Designing an antibody Fv against a barstar domain protein

The target is a barstar (barnase inhibitor) domain-containing protein.

Target sequence: MKNKIHYILKQNIDEILSSEDFVILFDGKKIRNKNELFSFLEETMDLPDSDNWSSLIDWLTDLSWLKADKYAFVFDNYNSFLADDFVSKELFLEILKEDVLPWWENDAKKYVVGGVAKSFQVYIIKND

Starting Fv, with heavy (HC) and light (LC) chains each numbered sequentially: VH: EVQLVQSGAEVKKPGASVKVSCKASGYTRTHYEMHWVRQAPGQGLEWIGYIFPVDGYTTYARKFQGRVTMTADTSTSTVYMELSSLRSEDTAVYYCARSPPLRHRGFDYWGQGTLVTVSS VL: DVQVTQSPSSLSASVGDRVTITCRSSQSLVRGIGINYLSWYLHKPGKAPQLLIYEASTRASGVPDRFSGSGSGTDFTLTISSLQPEDFATYYCQQRLSDPLTFGQGTKVEIK

Backbone model:
């Protein structure tokens, strides 16, 4: 399955996720700006540090401390997510789409001796 | 195609400041870092620091902390490096270099270099 | 800070020779799932540096097959299998694991 960003209905999420997924649930109402996003990811993913975009990209393309092969970022209340920080909202989505998802789908296996692909999916829940 | 075009050569006296520009073109992704690297005569390459233009985040090597300032103008796709309190040992060619988001990918494009000469 | 040291500092070679340059890091440059944060550059006087190898062994786009990188952890090698006239330059390794990013002192490859 290709790693990509999916737009889904909330009632469908339980059918899509499995018990093997390492799930991060983003509540858009609770994450308004870059600093809150970094703090959230540091807490929920045990990031070694989280004070700039370069470090975040490095950690999201490493994930070795988490010991999981399947990841799901699930966004609820997406319209509210980073609502006070539109630049960061666009940037985070671009980082996921262009750097993180392709890295785990293809690049880690191709370029790293003994590297493995990981399932990394992003689900944006649409309001109905 | 990707291009990084730097401002022209500068001659400065000790104690002055210099501001070098680097204009980027040929790519649409916004989250590349811009690094600055210099080479003094007869010396190797030396890293100065970087700026992330999207949010203005900067990090500088300790040797330059307090004397270097990097800024970005995203409307013109231009970054600047200003070095103050110049000394003769700051005479060097200064390069901007683009770093992809995956930092293990290296500096894939470089500016043509700007010679800064500091003479007393 | 992480230091990288190249060997030799200079060498003389003829067109067609096999050239080997080594780079040693004061700390392991491997992170996570096995990514080596080591790159190699070519630099000619009056020109901008050019990326040759990233992630220790991956050739950058447009770089000829005669350039190859190897090694992991602390010991790395750049090999030019059959030296060409355009390959006479100074070569630098660079660690990218942690700030400050640091270069080796350079290896000048001169025509014999």
């Amino acid at each position: 399955m290709k790693n990509k960003i999916h737009y889904i209905l909330k009632q469908n999420i339980d059918e899509i996720l499995s018990s093997e997924d390492f799930v991060i649930l983003f509540d858009g109402k609770k994450i308004r700006n870059k600093n809150e996003l970094f703090s959230f990811l540091e807490e929920t993913m045990d990031l070694p540090d989280s004070d700039n975009w370069s470090s975040l990209i490095d950690w999201l393309t490493d994930l070795s401390w988490l010991k999981a092969d399947k990841y799901a970022f699930v966004f609820d209340n997406y319209n509210s997510f980073l609502a006070d920080d539109f630049v960061s909202k666009e940037l985070f989505l671009e980082i996921l789409k262009e750097d993180v998802l392709p890295w785990w789908e293809n690049d880690a296996k191709k370029y790293v001796v003994g590297g493995v692909a990981k399932s990394f999916q992003v689900y944006i829940i649409k309001n109905d | 195609e990707v291009q990084l075009v730097q401002s022209g050569a500068e001659v400065k006296k000790p104690g002055a400041s210099v501001k070098v520009s680097c204009k980027a073109s040929g790519y649409t992704r916004t989250h590349y870092e811009m690094h600055w690297v210099r080479q003094a005569p007869g010396q190797g390459l030396e890293w100065i620091g970087y700026i992330f233009p999207v949010d203005g985040y900067t990090t500088y090597a300790r040797k330059f902390q307090g004397r270097v300032t990097m800024t970005a103008d995203t409307s013109t796709s231009t970054v600047y490096m200003e070095l103050s309190s110049l000394r003769s040992e700051d005479t060097a060619v200064y390069y901007c270099a683009r770093s992809p988001p995956l930092r293990h990918r290296g500096f894939d494009y470089w500016g043509q270099g700007t010679l800064v000469t500091v003479s007393s | 800070d992480v230091q990288v040291t190249q060997s030799p500092s200079s060498l003389s070679a003829s067109v067609g020779d096999r050239v080997t340059i080594t780079c040693r890091s004061s700390q392991s440059l491997v992170r996570g799932i096995g990514i080596n944060y080591l790159s190699w550059y070519l630099h000619k006087p009056g020109k901008a540096p050019q990326l040759l190898i990233y992630e220790a062994s991956t050739r950058a786009s447009g770089v000829p097959d005669r350039f190859s990188g190897s090694g992991s952890g602390t010991d790395f090698t750049l090999t030019i299998s059959s030296l060409q006239p355009e390959d006479f330059a100074t070569y630098y390794c660079q660690q990218r694991l942690s700030d400050p990013l640091t270069f080796g002192q350079g290896t000048k490859v001169e025509i014999k």

Every structure and outcome here reflects a computer model's view of the interface, and none was measured in a laboratory.

1. What does LC p.Arg31Ile do in CDR-L1? Prediction: it is strongly deleterious. The arginine forms a salt bridge with target Asp58 and rests against Trp59, whereas the isoleucine design cannot be placed reliably on the target. Losing a positive charge beside an acidic residue is the likely cause. The starting design remains the current lead.

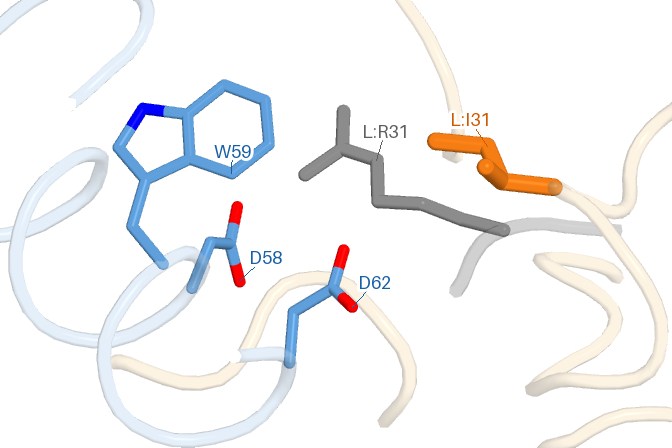
LC p.Arg31Ile is overlaid on the earlier pose, with the old side chain gray, the new one orange, and target Asp58, Trp59 and Asp62 blue. These views use one predicted model apiece and draw its polar contacts as dashes; the text follows the consensus of the predictions, so the two can differ.

2. How does CDR-H3 respond to HC p.Leu102Pro? Prediction: the substitution stabilizes the complex. Leucine touches target Thr61 and Trp103, while proline touches Asp58 and Thr61. HC Pro101 loses target Asp99, but HC Arg103 now meets Asp58 and hydrogen bonds to it through the backbone. Proline restricts backbone motion and may hold the loop in a suitable shape. This design becomes the current lead.

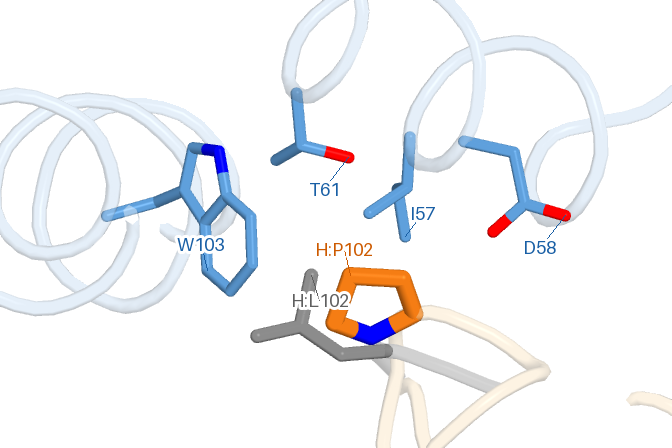
HC p.Leu102Pro is shown with target Ile57, Asp58, Thr61 and Trp103.

3. What follows from LC p.Ile33Tyr in CDR-L1? Prediction: it is beneficial. Tyrosine keeps isoleucine's contacts with target Trp104 and Val112, reaches Ser64 and Tyr111, and hydrogen bonds to Lys118. LC Glu55 also gains a salt bridge to target Lys110 and a hydrogen bond to Tyr111. This partly polar patch may prefer an uncharged hydrogen-bonding group to plain hydrocarbon. The substitution is carried forward.

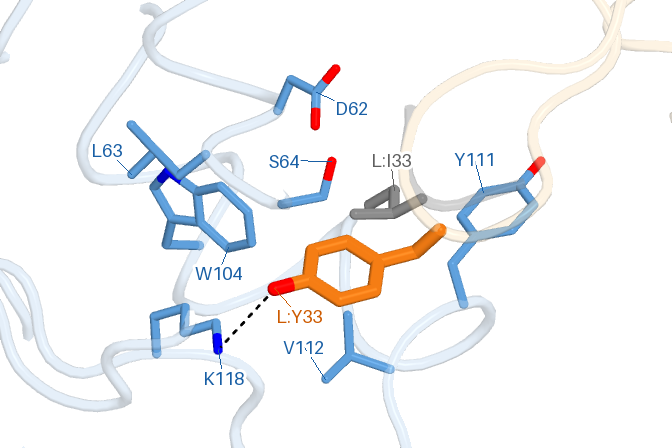
LC p.Ile33Tyr is shown with target Ser64, Trp104, Tyr111, Val112 and Lys118.

4. How does LC p.Tyr33Glu fare at the same position? Prediction: it destabilizes the complex. Glutamate only grazes target Ser64, giving up the ring's packing and the bond to Lys118, and LC Ile35 loses target Trp103 and Tyr111. A negative charge may be unwelcome so near target Asp62. The current lead keeps tyrosine.

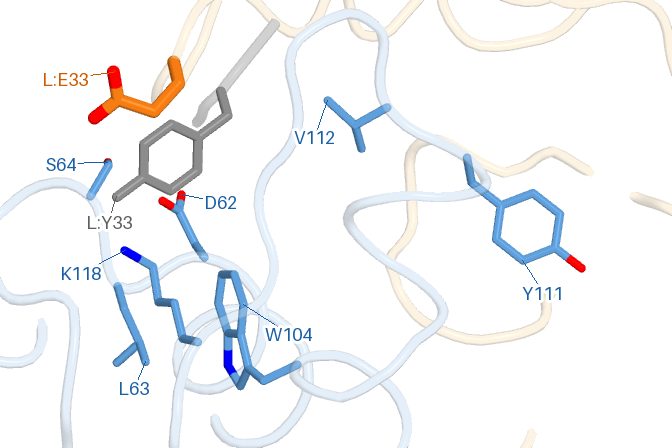
LC p.Tyr33Glu appears among target Asp62, Ser64, Trp104 and Lys118.

5. What is the effect of HC p.Pro100Leu in CDR-H3? Prediction: it is neutral. Neither residue makes lasting contact with the target, and the loop apparently does not need proline's rigidity here. The current lead is unchanged.

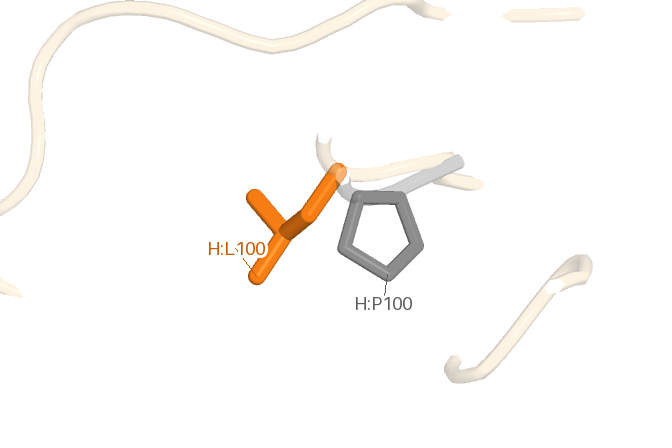
HC p.Pro100Leu is shown with no target residue close enough to draw.

6. What happens when HC p.Arg29Tyr in CDR-H1 is paired with LC p.Gly34Met in CDR-L1? Prediction: the pair is deleterious. The arginine's salt bridges to target Glu98 and Asp99 disappear, as does the glycine's faint contact with Tyr111, and neither replacement finds a steady partner. Lost charge pairing or a less flexible light-chain loop could be responsible, and this design cannot separate them. Neither substitution is kept.

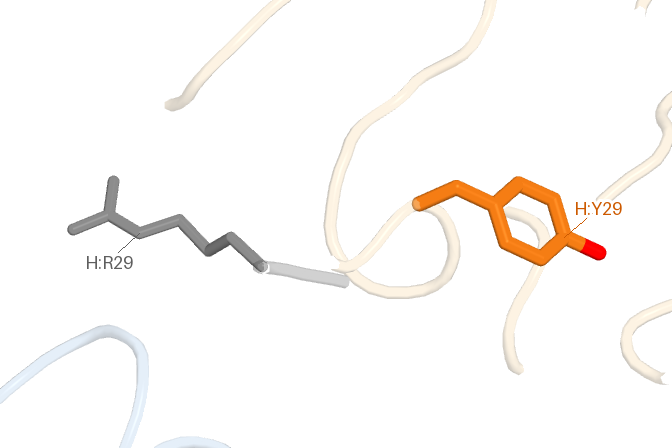
HC p.Arg29Tyr is shown with the old binder overlaid on the new pose and no target residue close enough to draw.

7. What does LC p.Tyr33Asn do in CDR-L1? Prediction: it is neutral. Asparagine trades tyrosine's broad packing and its bond to target Lys118 for contact with Asp62, while LC Arg31 gains a salt bridge to that aspartate. A large ring therefore seems dispensable. Glutamate allows the same extra bridge yet fares worse, suggesting that this position favors polarity without negative charge. Tyrosine stays in the current lead.

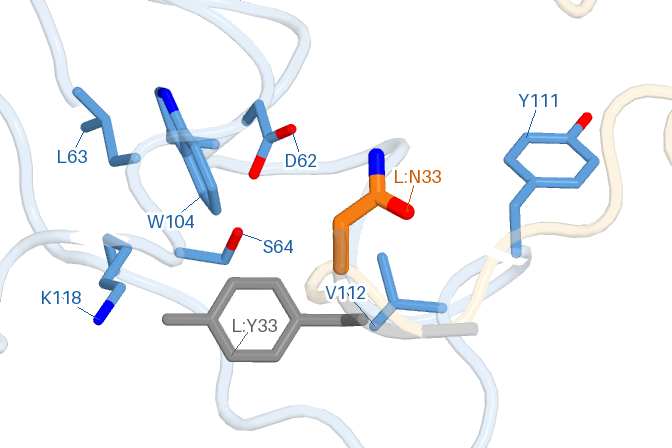
LC p.Tyr33Asn appears among target Asp62, Ser64, Trp104 and Lys118.

8. How does CDR-H1 take HC p.Arg29Lys? Prediction: the effect is neutral. Arginine pairs with target Glu98 and Asp99, while lysine lies against Glu98 and pairs only with it. Either positive side chain appears to serve this acidic stretch of helix. The current lead retains arginine.

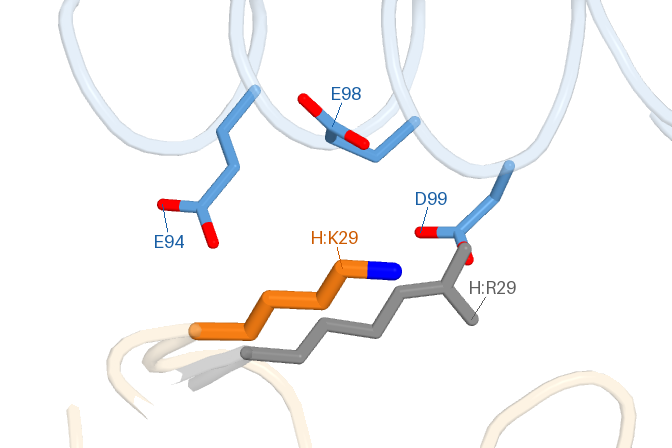
HC p.Arg29Lys is shown with target Glu94, Glu98 and Asp99.

9. What comes of HC p.Val54Ile in CDR-H2? Prediction: stability is about the same. Valine sits against target Leu91, and the longer isoleucine also reaches Val87. Both suit this hydrophobic spot, but the added contact brings no evident gain, and valine stays.

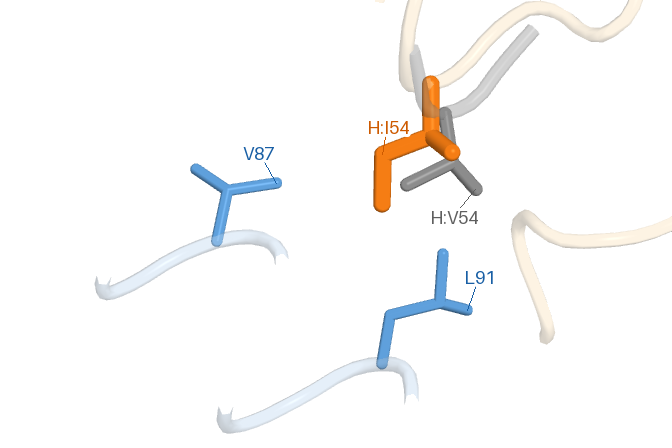
HC p.Val54Ile is shown beside target Val87 and Leu91.

10. Where does LC p.Gly32Ser in CDR-L1 leave the complex? Prediction: it is destabilized. Glycine only brushes target Asp62 and Ser64, and serine hydrogen bonds to both. However, neighboring LC Tyr33 shifts toward Asp62 and loses its packing against target Ser64, Tyr111 and Lys118. The new bonds may not repay the cost of reshaping the loop around a residue less flexible than glycine. The substitution is dropped.

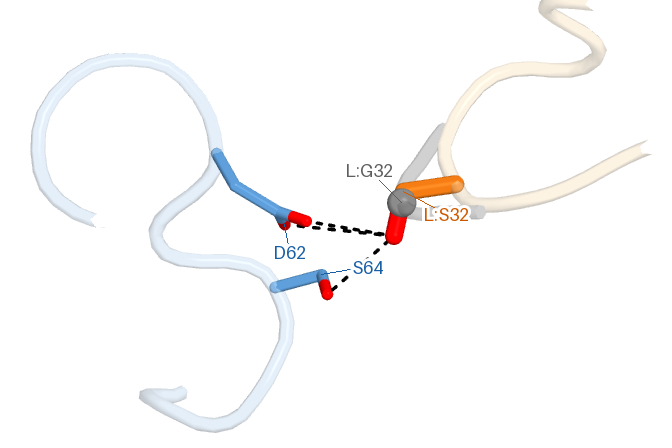
LC p.Gly32Ser is shown beside target Asp62 and Ser64.

11. What results from combining HC p.Pro100Leu in CDR-H3 with LC p.Leu101Ile in CDR-L3? Prediction: together they are beneficial. Neither position steadily touches the target, before or after. Elsewhere, HC Phe52 gains target Ser54, HC Pro102 gains Trp103, and HC Arg103 hydrogen bonds to Ser55, while salt bridges to target Glu98 and Asp107 are lost. The contacts give no direct explanation, though the loops may settle differently. Since the HC substitution is neutral alone, the LC one seems to matter, by itself or in combination. Both enter the current lead.

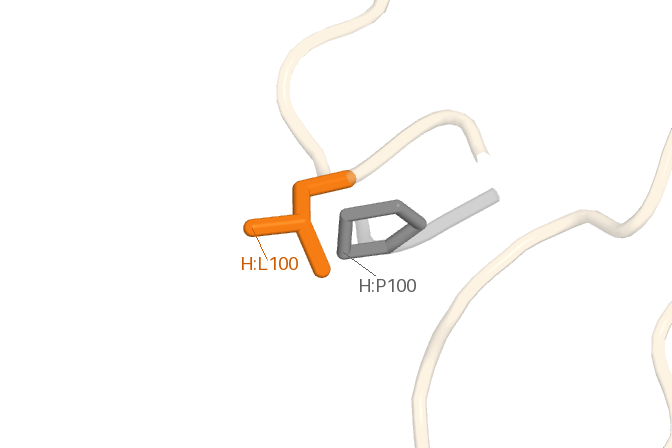
HC p.Pro100Leu is shown with no target residue near enough to include.

12. How does HC p.Asp55Ile play out in CDR-H2? Prediction: it greatly destabilizes the complex. Aspartate forms a salt bridge with target Lys34 and touches Trp53, but with isoleucine the model finds no dependable binding arrangement. The charge pair probably anchors this loop in a way a hydrocarbon cannot. Aspartate is retained.

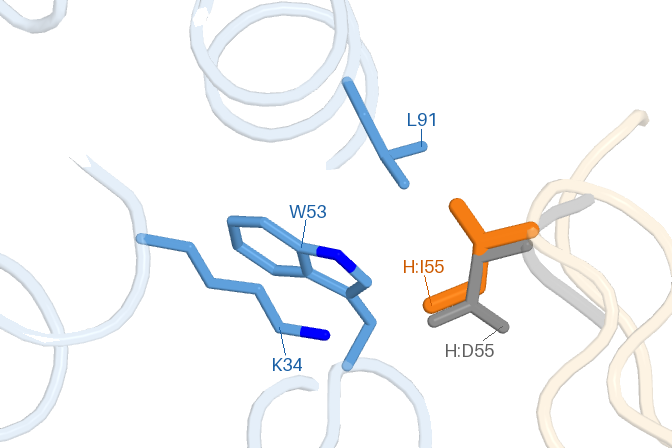
HC p.Asp55Ile is overlaid on the earlier pose beside target Lys34, Trp53 and Leu91.

13. What if CDR-H2 carries both HC p.Phe52Trp and HC p.Asp55Val? Prediction: the combination is strongly deleterious. In the current lead, phenylalanine nestles against target Trp53, Ser54 and Ile57, and aspartate pairs with Lys34. The new design's placement is too uncertain to assign contacts. Losing the aspartate could suffice, as design 12 suggests, so tryptophan's own effect is unknown. Neither substitution is kept.

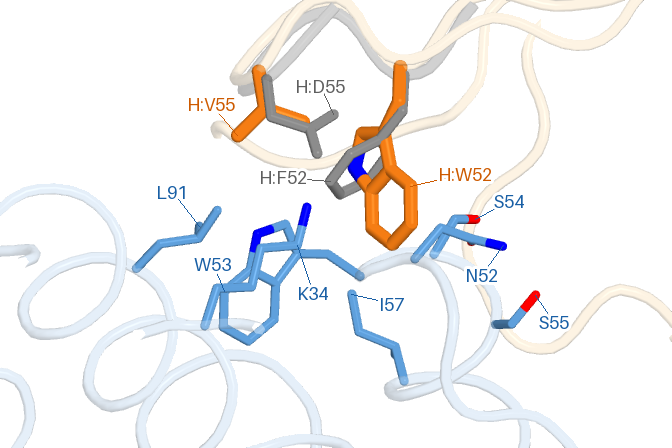
HC p.Phe52Trp and HC p.Asp55Val are overlaid on the earlier pose near target Lys34, Trp53, Ser54 and Ile57.

14. How do HC p.Tyr57Leu in CDR-H2 and LC p.Glu55Tyr in CDR-L2 act together? Prediction: they destabilize the complex severely. Leucine still touches target Asn52 but cannot supply tyrosine's hydrogen bond. The new LC tyrosine leans on target Tyr111, where glutamate only skims Tyr111, Val112 and Val113. Heavy-chain packing against target Ser54 and Asp99 is also lost. This design alone cannot apportion the damage, and the current lead stands.

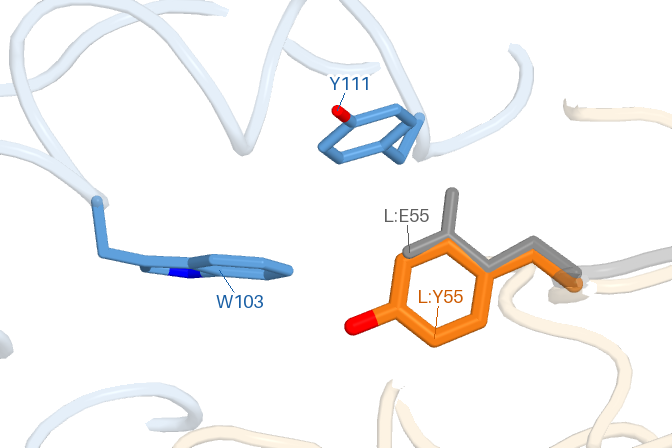
LC p.Glu55Tyr is shown near target Trp103 and Tyr111, with the old binder overlaid on the new pose.

15. What does HC p.Tyr57Leu do alone? Prediction: it is deleterious. Contact with target Asn52 again survives without the hydrogen bond, while HC Glu33 and Phe52 lose packing against target Ser54, and HC Asp55 against Trp53. Tyrosine may help seat this whole region. The penalty is smaller than in design 14, suggesting that LC p.Glu55Tyr adds harm in that pairing. HC Tyr57 stays.

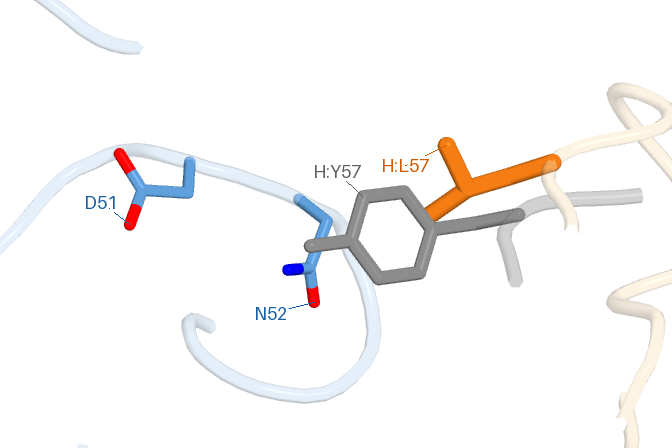
HC p.Tyr57Leu is shown with target Asp51 and Asn52.

16. What is the effect of LC p.Thr58Val in CDR-L2? Prediction: it is neutral. The two similarly shaped residues both make only glancing contact with target Tyr111 and Val113, so threonine's hydroxyl seems to contribute little. The current lead is unchanged.

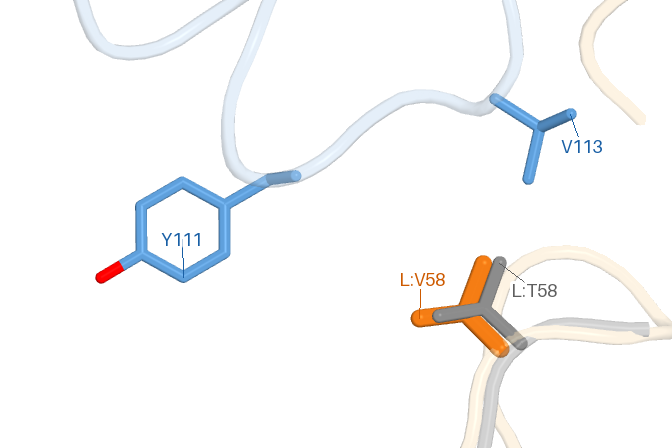
LC p.Thr58Val is shown with target Tyr111 and Val113.

The best overall is design 11, which carries HC p.Pro100Leu, HC p.Leu102Pro, LC p.Ile33Tyr and LC p.Leu101Ile. Together they are predicted to stabilize the complex greatly relative to the start, and the interface is modelled with confidence.

Final sequence: VH: EVQLVQSGAEVKKPGASVKVSCKASGYTRTHYEMHWVRQAPGQGLEWIGYIFPVDGYTTYARKFQGRVTMTADTSTSTVYMELSSLRSEDTAVYYCARSLPPRHRGFDYWGQGTLVTVSS VL: DVQVTQSPSSLSASVGDRVTITCRSSQSLVRGYGINYLSWYLHKPGKAPQLLIYEASTRASGVPDRFSGSGSGTDFTLTISSLQPEDFATYYCQQRLSDPITFGQGTKVEIK

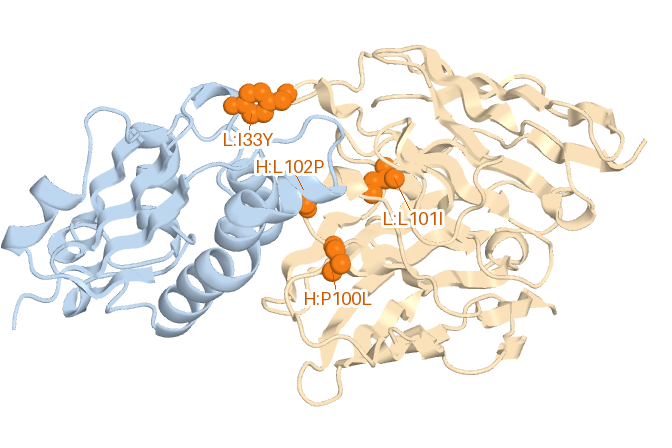
The final complex has the target in pale blue, the binder in pale orange and the substituted side chains as orange spheres.

For this target, the predictions most clearly favor matched charges: a positive side chain at LC 31 facing target Asp58 and Asp62, and a negative one at HC 55 facing Lys34. At HC 29, arginine or lysine serves the acidic patch at target Glu98 and Asp99. They also favor a hydrogen-bonding tyrosine at HC 57 against target Asn52, proline at HC 102 against Thr61 and Trp103, glycine at LC 32, and an uncharged polar residue at LC 33. Leucine at HC 100 with isoleucine at LC 101 appears to help indirectly.

In the model, HC Phe52 provides aromatic packing around target Trp53, and HC His31 lies along the helix from target Leu91 to Asp99, though no design isolates either one's contribution. Conservative substitutions are tolerated at HC 54 and LC 58. The predictions disfavor hydrophobic replacements for LC Arg31, HC Asp55 or HC Tyr57, a negative charge at LC 33, and serine at LC 32 despite its added hydrogen bonds.